Researcher: A helical aspartate anchors this site on the Holliday junction resolvase from Actinomycetes, and the binder is a nanobody.

The target: MGNSAKNKGDRFEREAVTALVELLPEFAVENPMRMLGAGRKDDIGDLSVLPDTAVQVRAKKDMGQAIRSSAEDSVKQAANGRVPYALGMVPILGTRANQVRWLACTALDAWPGGMDPVAEFAIVSKALAWVRDDAGPHGYRPWQRLERVGLLRGPGYPALIAPLEAWTDAYRRMSEADTLLAA

The starting nanobody: QLQLVESGGGLVQPGGSLRLSCEASGFTVSDNSMGWYRQAPGKQRELVAFINSLGITNYADSVKGRFTISRDNAKNTVYLQMNSLRPEDTAIYYCAKPPGLFPTERTLRYAYWGKGTPVTVSS

The predicted pose of the binder on its target:
Amino acid sequence: MGNSAKNKGDRFEREAVTALVELLPEFAVENPMRMLGAGRKDDIGDLSVLPDTAVQVRAKKDMGQAIRSSAEDSVKQAANGRVPYALGMVPILGTRANQVRWLACTALDAWPGGMDPVAEFAIVSKALAWVRDDAGPHGYRPWQRLERVGLLRGPGYPALIAPLEAWTDAYRRMSEADTLLAA
Amino acid sequence: QLQLVESGGGLVQPGGSLRLSCEASGFTVSDNSMGWYRQAPGKQRELVAFINSLGITNYADSVKGRFTISRDNAKNTVYLQMNSLRPEDTAIYYCAKPPGLFPTERTLRYAYWGKGTPVTVSS
Repeated sequence: MGNSAKNKGDRFEREAVTALVELLPEFAVENPMRMLGAGRKDDIGDLSVLPDTAVQVRAKKDMGQAIRSSAEDSVKQAANGRVPYALGMVPILGTRANQVRWLACTALDAWPGGMDPVAEFAIVSKALAWVRDDAGPHGYRPWQRLERVGLLRGPGYPALIAPLEAWTDAYRRMSEADTLLAA
Repeated sequence: QLQLVESGGGLVQPGGSLRLSCEASGFTVSDNSMGWYRQAPGKQRELVAFINSLGITNYADSVKGRFTISRDNAKNTVYLQMNSLRPEDTAIYYCAKPPGLFPTERTLRYAYWGKGTPVTVSS
């Protein structure tokens, strides 16, 4: 039980590295990887990919717990690392066994550039159905997913939830705006 | 519409105390990172104190042990308690809502700022 759960968690962490590098290749550190081994006094996240972002990966059957804990714990990790952004990553398995869809789960103060969510939920299953909504015979459109940022409120830590691509798009746009202003 | 209104500044003798208030509207203080910044004449604006949504705080080294950031969620207000004031603390103090969990030059470019409240520490 413990070794099997650790191995699944390790696998999802490696897949999370791949997902972030694929979506934000120009912002990744030279050797993107899992945070391996102990040696730090404090927890600065699960991944070494984006130098200004603490990332917490959570793969659990209880999706509400995974969403809320990844958002909350990534804030603690960001404080430890003195970085401005935090990202919880929670896998949703798609229709293909080897393809992982990722939720971004963040505190309201961790979204790059800020975010006013377009919907609010008290119930996890409704928030998940809303985020996943590929409804219709034509599937979803990428820009619709980029705008589908919801707030899961109620008992527990409040969390923004969205497709990972929405978070990485916000990160890119803000980082590009910073580069232009700094020049 | 987001608004930040600072109050509580004024003239105070060295060794004195002031409490600054920042009342927010258009958003919930407890869901956001909030900070106090200051700018003395001829100097760049600098971080004084910062509090994130979990209540984790950060302070400039020059004010540690003398200043305390806090919030009152029922009043949607952030405070800066300033004790043992020194002439070097003389500045205009600004409340800010930067995006992000830790203030950097990058996050400050997107911050909402109040108009500021002046603090003068002088005999």

Modeller: That is target D109, met by binder S33 in CDR1, S53 in CDR2, and G100 and L101 in CDR3. Numbering is sequential, not an antibody scheme. All structures and outcomes here are predictions, not measurements, and real binding may differ.

Researcher: Is the S53→T mutant worth synthesizing for tighter binding?

Modeller: No, predicted binding is far worse. The serine hydrogen-bonds to target D109 and Y157, while threonine yields no reliable pose. Its branching methyl may crowd the site.

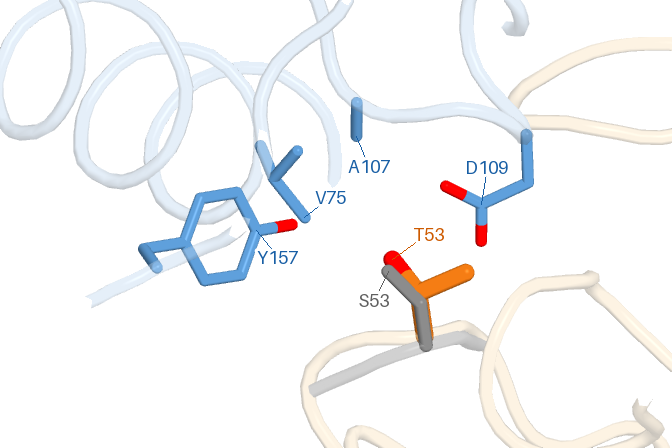
S53→T laid onto the parent's pose, with the old side chain gray, the new orange, and target residues, including D109 and Y157, blue. Each close-up shows one of several predicted models, with close polar atoms joined by dashes; some don't hold up in repeat predictions, and the text doesn't count them.

Researcher: Would binding suffer with S53→D?

Modeller: No, it is expected to hold steady. Aspartate keeps the bond to target Y157 and loses those to D109. New packing of binder L101 against target A78 may compensate.

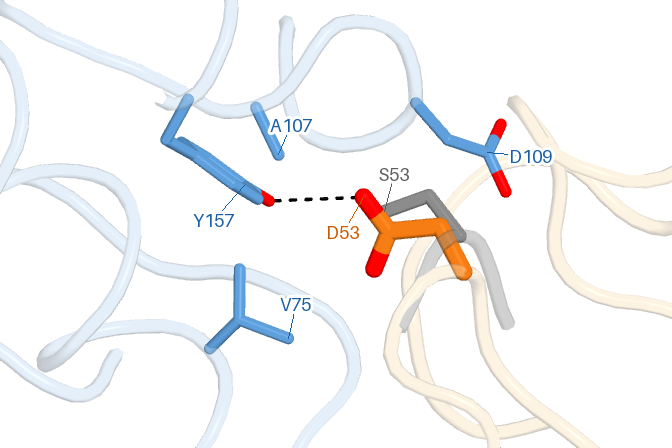
S53→D near target D109 and Y157.

Researcher: Is N52→M in CDR2 tolerated?

Modeller: Yes, and predicted affinity even improves. Asparagine only grazes target V75, A79 and D109, whereas methionine rests against A79, plausibly a better nonpolar match. This becomes the parent, the design that mutations now build on.

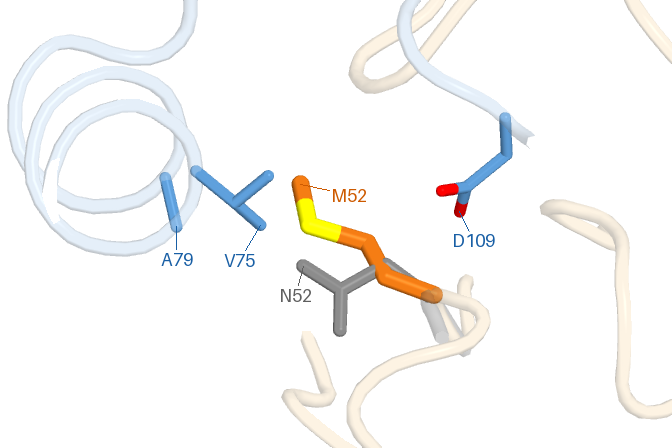
N52→M near target V75, A79 and D109.

Researcher: Does I56→K/R106→I strengthen or weaken binding?

Modeller: It is predicted to weaken it greatly, with no dependable pose. In the parent, I56 lies against target K76 and A79, and R106 forms a salt bridge with target D178. Charge repulsion or the missing bridge could be responsible.

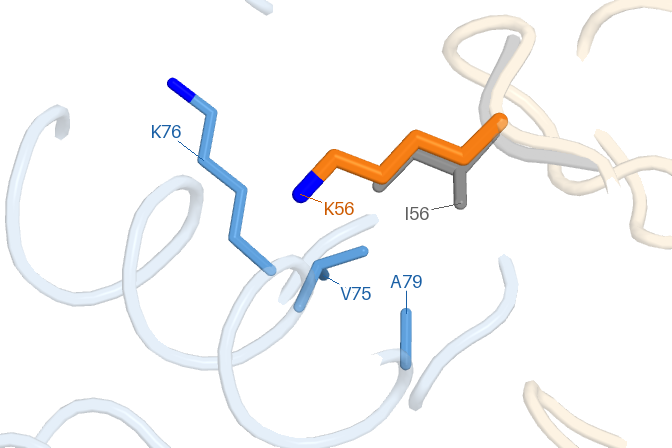
I56→K laid onto the parent's pose near target K76 and A79.

Researcher: Is L101→V worth making?

Modeller: Probably not; modelled binding looks unchanged. Valine still touches target V75, D109 and A110 and bonds to the P84 backbone, but loses A86 and the D109 backbone bond. Binder S53 also loses its hydrogen bonds.

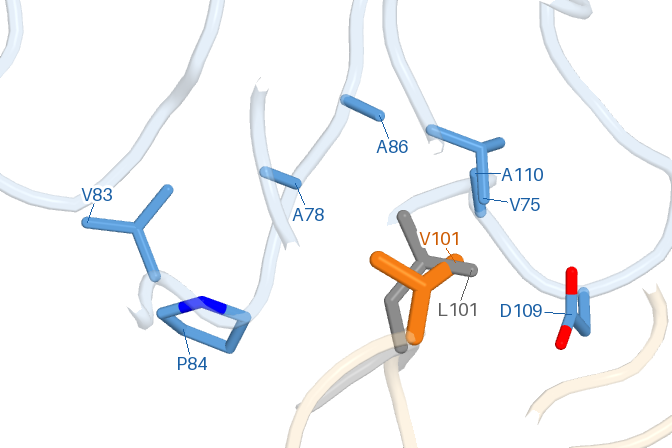
L101→V among target V75, P84, D109 and A110.

Researcher: Would P99→R in CDR3 hurt binding?

Modeller: Yes, predicted binding suffers. Proline's contact with target M174 gives way to packing and hydrogen bonds at G113, and binder L101 and Y110 each lose a contact. Proline's rigidity may matter more than the new bonds.

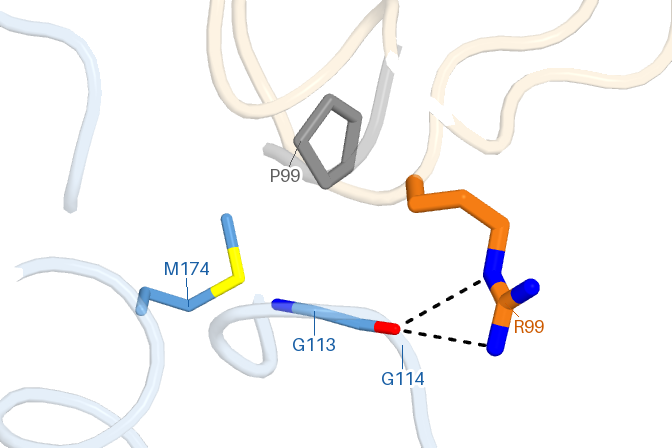
P99→R near target G113 and M174.

Researcher: Is N58→W tolerated without loss of affinity?

Modeller: Yes, and computed affinity rises, making this the parent. Both CDR2 side chains merely brush target R82. Binder L101 trades target A86 for P84, and binder Y110 leaves target M174, so the contacts don't clearly explain the gain.

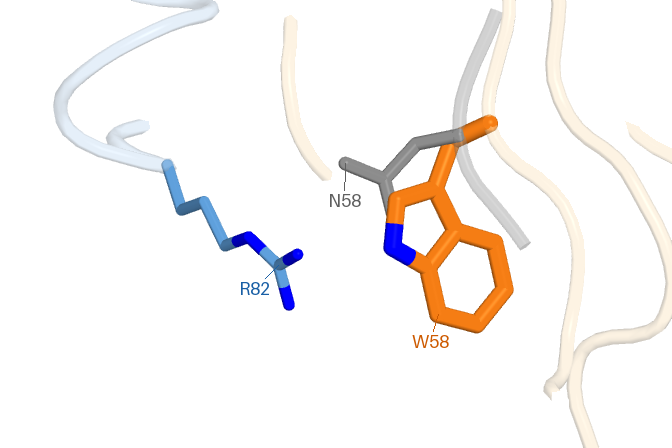
N58→W near target R82.

Researcher: Which way does L54→D move binding?

Modeller: It is predicted to weaken it. This CDR2 leucine spans target E72, V75, K76 and Y157, while aspartate reaches only Y157. Its hydrogen bond there apparently cannot replace the nonpolar coverage.

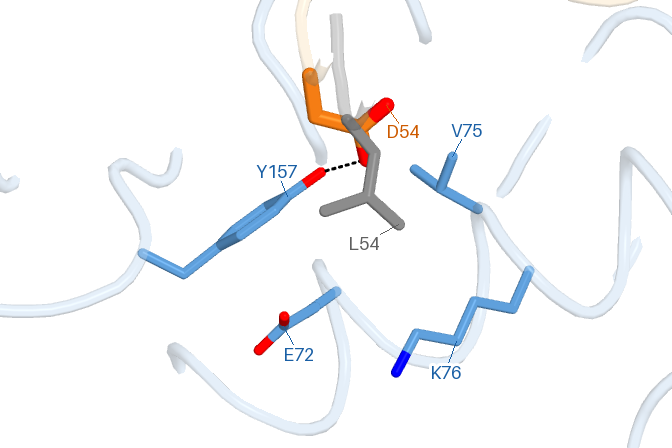
L54→D near target E72, V75, K76 and Y157.

Researcher: Is S33→D worth synthesizing?

Modeller: No, it is expected to bind far worse. Serine hydrogen-bonds to target D109, and the mutant cannot be placed confidently. Two neighbouring carboxylates probably repel.

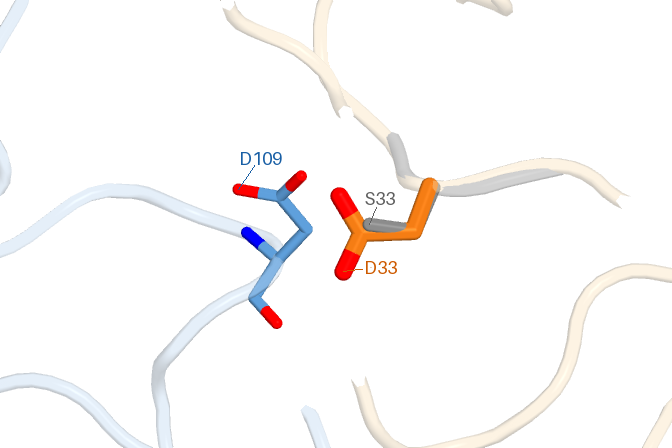
S33→D laid onto the parent's pose beside target D109.

Researcher: Would binding suffer with I56→L/G100→K?

Modeller: Yes, severely in the prediction, and no trustworthy pose emerges. Binder I56 meets target K76 and A79, and the glycine bonds backbone to backbone with target D109. Lysine may not fit there, though neither mutation is isolated.

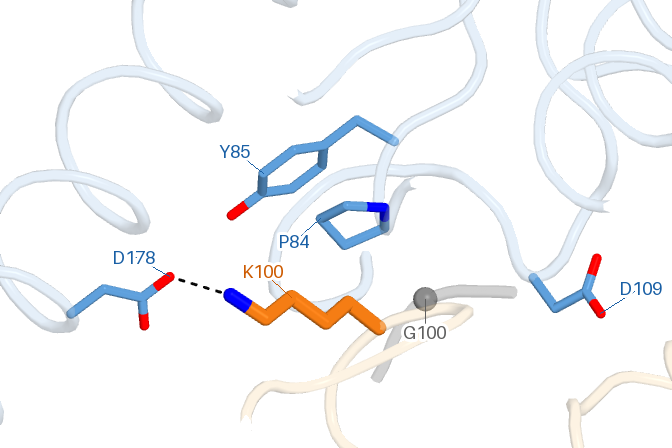
G100→K near target P84, Y85 and D109.

Researcher: Is R106→K tolerated?

Modeller: Yes, with predicted affinity unchanged. Lysine keeps this CDR3 position's packing and salt bridge with target D178, suggesting that either long, positive side chain serves.

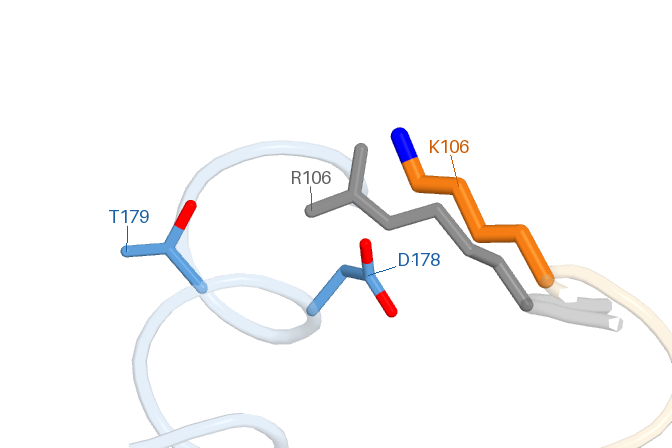
R106→K near target D178 and T179.

Researcher: Does D31→Y/N32→Y in CDR1 strengthen or weaken binding?

Modeller: Modelled binding weakens. Y31 stays against target L108, and Y32 makes fuller contact with target D109, but the salt bridge to target R153 disappears. That loss may outweigh the added packing.

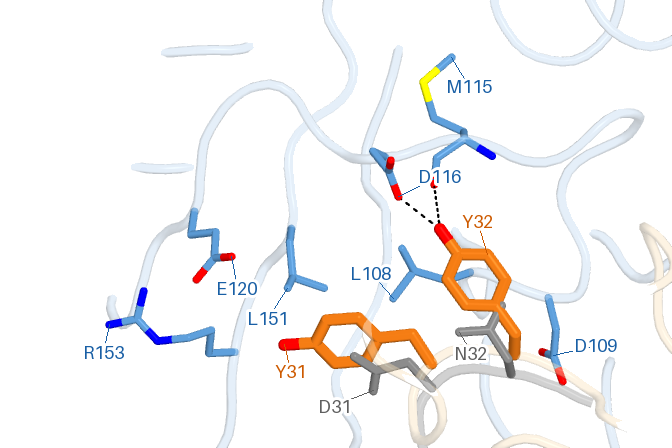
D31→Y/N32→Y near target L108, D109 and R153.

Researcher: Is S53→D worth making on the current parent?

Modeller: Probably not; predicted binding again looks unchanged. Aspartate bonds and packs with target Y157 but releases D109. Binder D31's salt bridge and L101's backbone bond to target D109 also go, so neither seems indispensable.

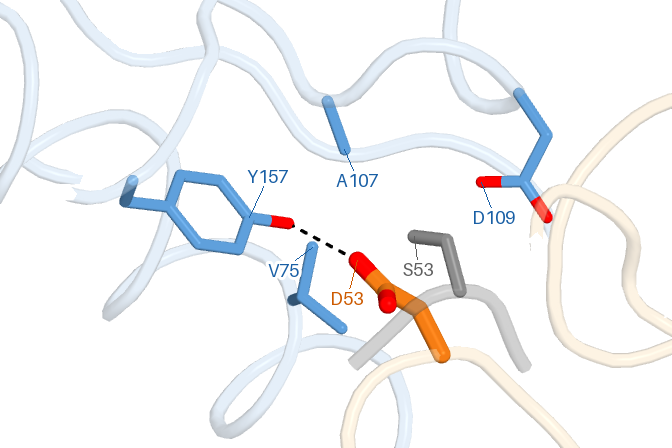
S53→D near target V75, D109 and Y157.

Researcher: Would S53→N/R109→K cost binding?

Modeller: Yes, it is predicted to. Asparagine holds target Y157 but not D109, and in CDR3 lysine loses arginine's faint contact with target D178 and A182. S53→D sheds similar bonds harmlessly, so the cause is unclear.

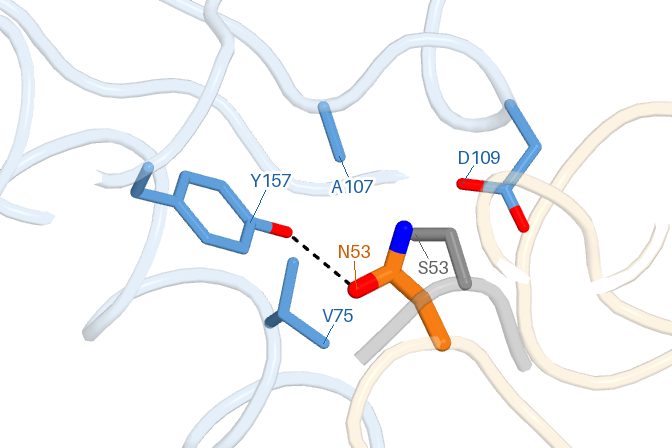
S53→N near target D109 and Y157.

Researcher: Is F102→E in CDR3 tolerated?

Modeller: No, predicted affinity falls sharply. Phenylalanine covers target R82 and V83. Glutamate still touches R82 and bonds to the V83 backbone but stops packing against V83, and several contacts elsewhere vanish. This loop seems to prefer a nonpolar face despite its arginine.

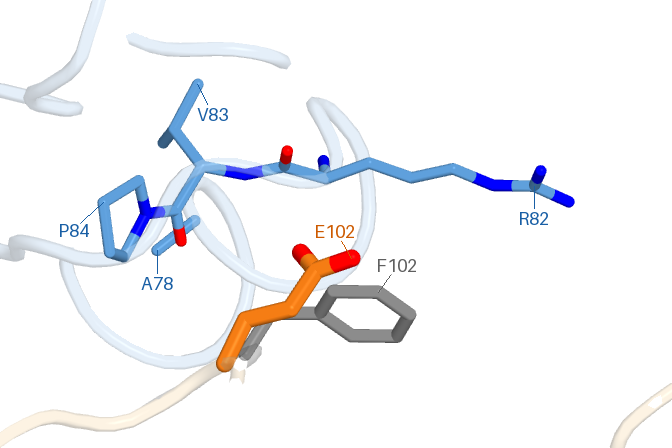
F102→E near target R82 and V83.

Researcher: Does M52→N/L101→V strengthen or weaken binding?

Modeller: It is predicted to strengthen it, giving a new parent. Asparagine gives up target A79, valine retains target V75, D109, A110 and the P84 backbone bond, and binder R109 gains target L181. Earlier, methionine is favored and valine neutral, so the benefit seems to depend on context, and neither mutation earns it alone.

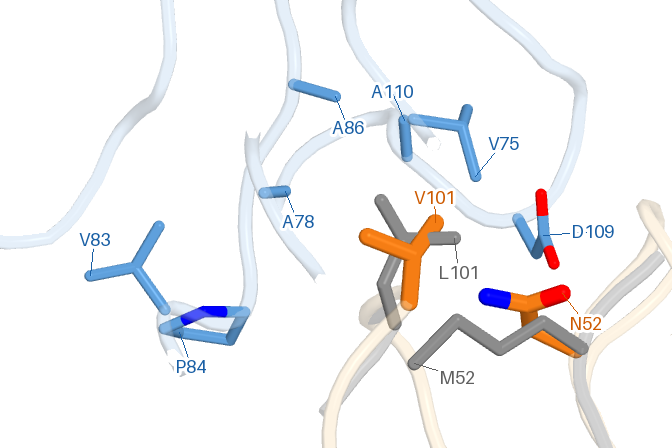
M52→N/L101→V near target V75, P84, D109 and A110.

Researcher: Is F102→W worth synthesizing?

Modeller: No, it is expected to bind worse. Tryptophan adds target A79 to R82 and V83, but binder S33 and S53 each lose a contact with target D109, and binder D31 loses its salt bridge. The larger ring may shift the nanobody.

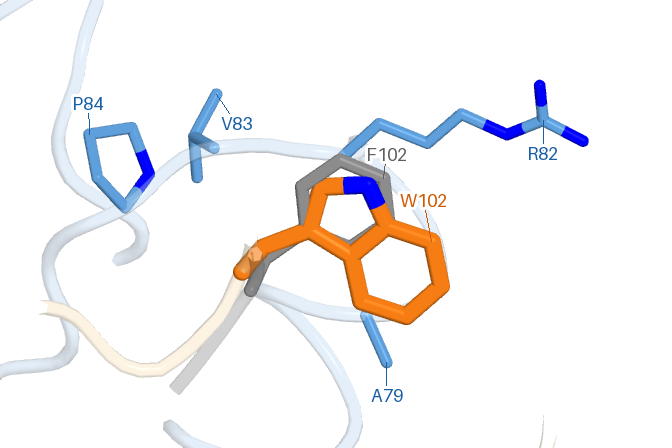
F102→W near target A79, R82 and V83.

Researcher: Would binding suffer with S33→V/R106→H?

Modeller: Yes, predicted binding drops steeply, leaving no credible pose. Valine lacks the hydroxyl that serine offers target D109, and mostly neutral histidine is a poor substitute in arginine's salt bridge, now with target D52. Either could be responsible.

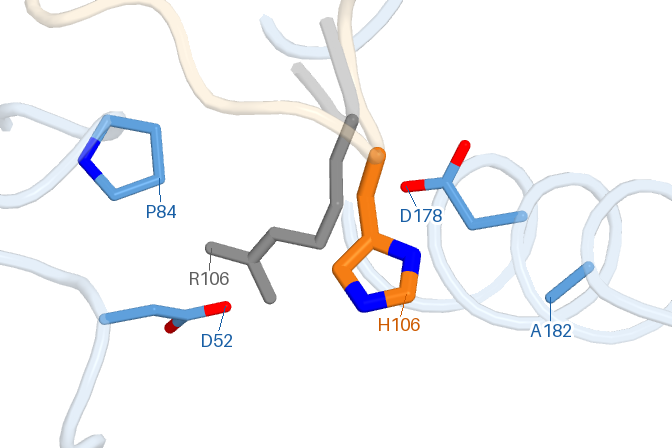
R106→H laid onto the parent's pose near target D52 and D178.

Researcher: Which design ranks highest overall?

Modeller: The one carrying N58→W/L101→V, with asparagine back at 52. It is predicted to bind far better than the start, through a confidently modelled interface.

Its sequence: QLQLVESGGGLVQPGGSLRLSCEASGFTVSDNSMGWYRQAPGKQRELVAFINSLGITWYADSVKGRFTISRDNAKNTVYLQMNSLRPEDTAIYYCAKPPGVFPTERTLRYAYWGKGTPVTVSS

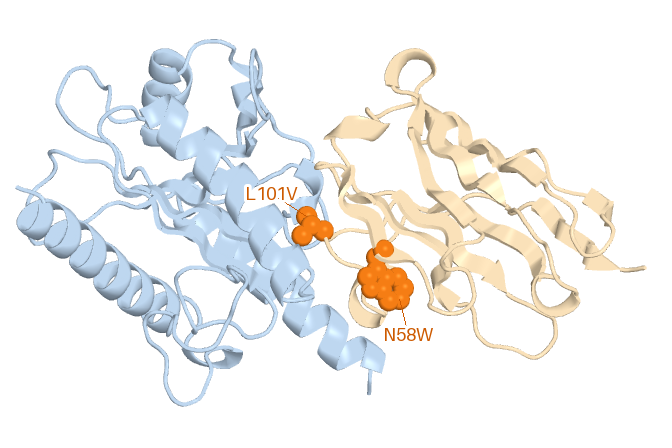
The final complex, with the target pale blue, the binder pale orange, and the N58→W/L101→V side chains as orange spheres.

Researcher: What does this target want from a binder?

Modeller: The predictions favor small hydrogen-bonding residues around target D109: binder S33, G100 and S53, although 53 also accepts aspartate. Nonpolar packing surrounds them, with binder L54 and I56 on the helix bearing target V75 and A79, binder V101 against target V75 and A110, and binder F102 on target R82 and V83. Charges pair up nearby, binder D31 with target R153, and binder R106 with target D52 or D178, where lysine also serves for D178.

On the binder, they also favor proline at 99 and tryptophan at 58, with valine at 101 best alongside N52 and W58. They disfavor acids at 33, 54 and 102, threonine at 53, arginine at 99 and a larger ring at 102. Lysine at 56 or 100 and uncharged residues at 106 look risky, though that evidence comes only from paired mutations.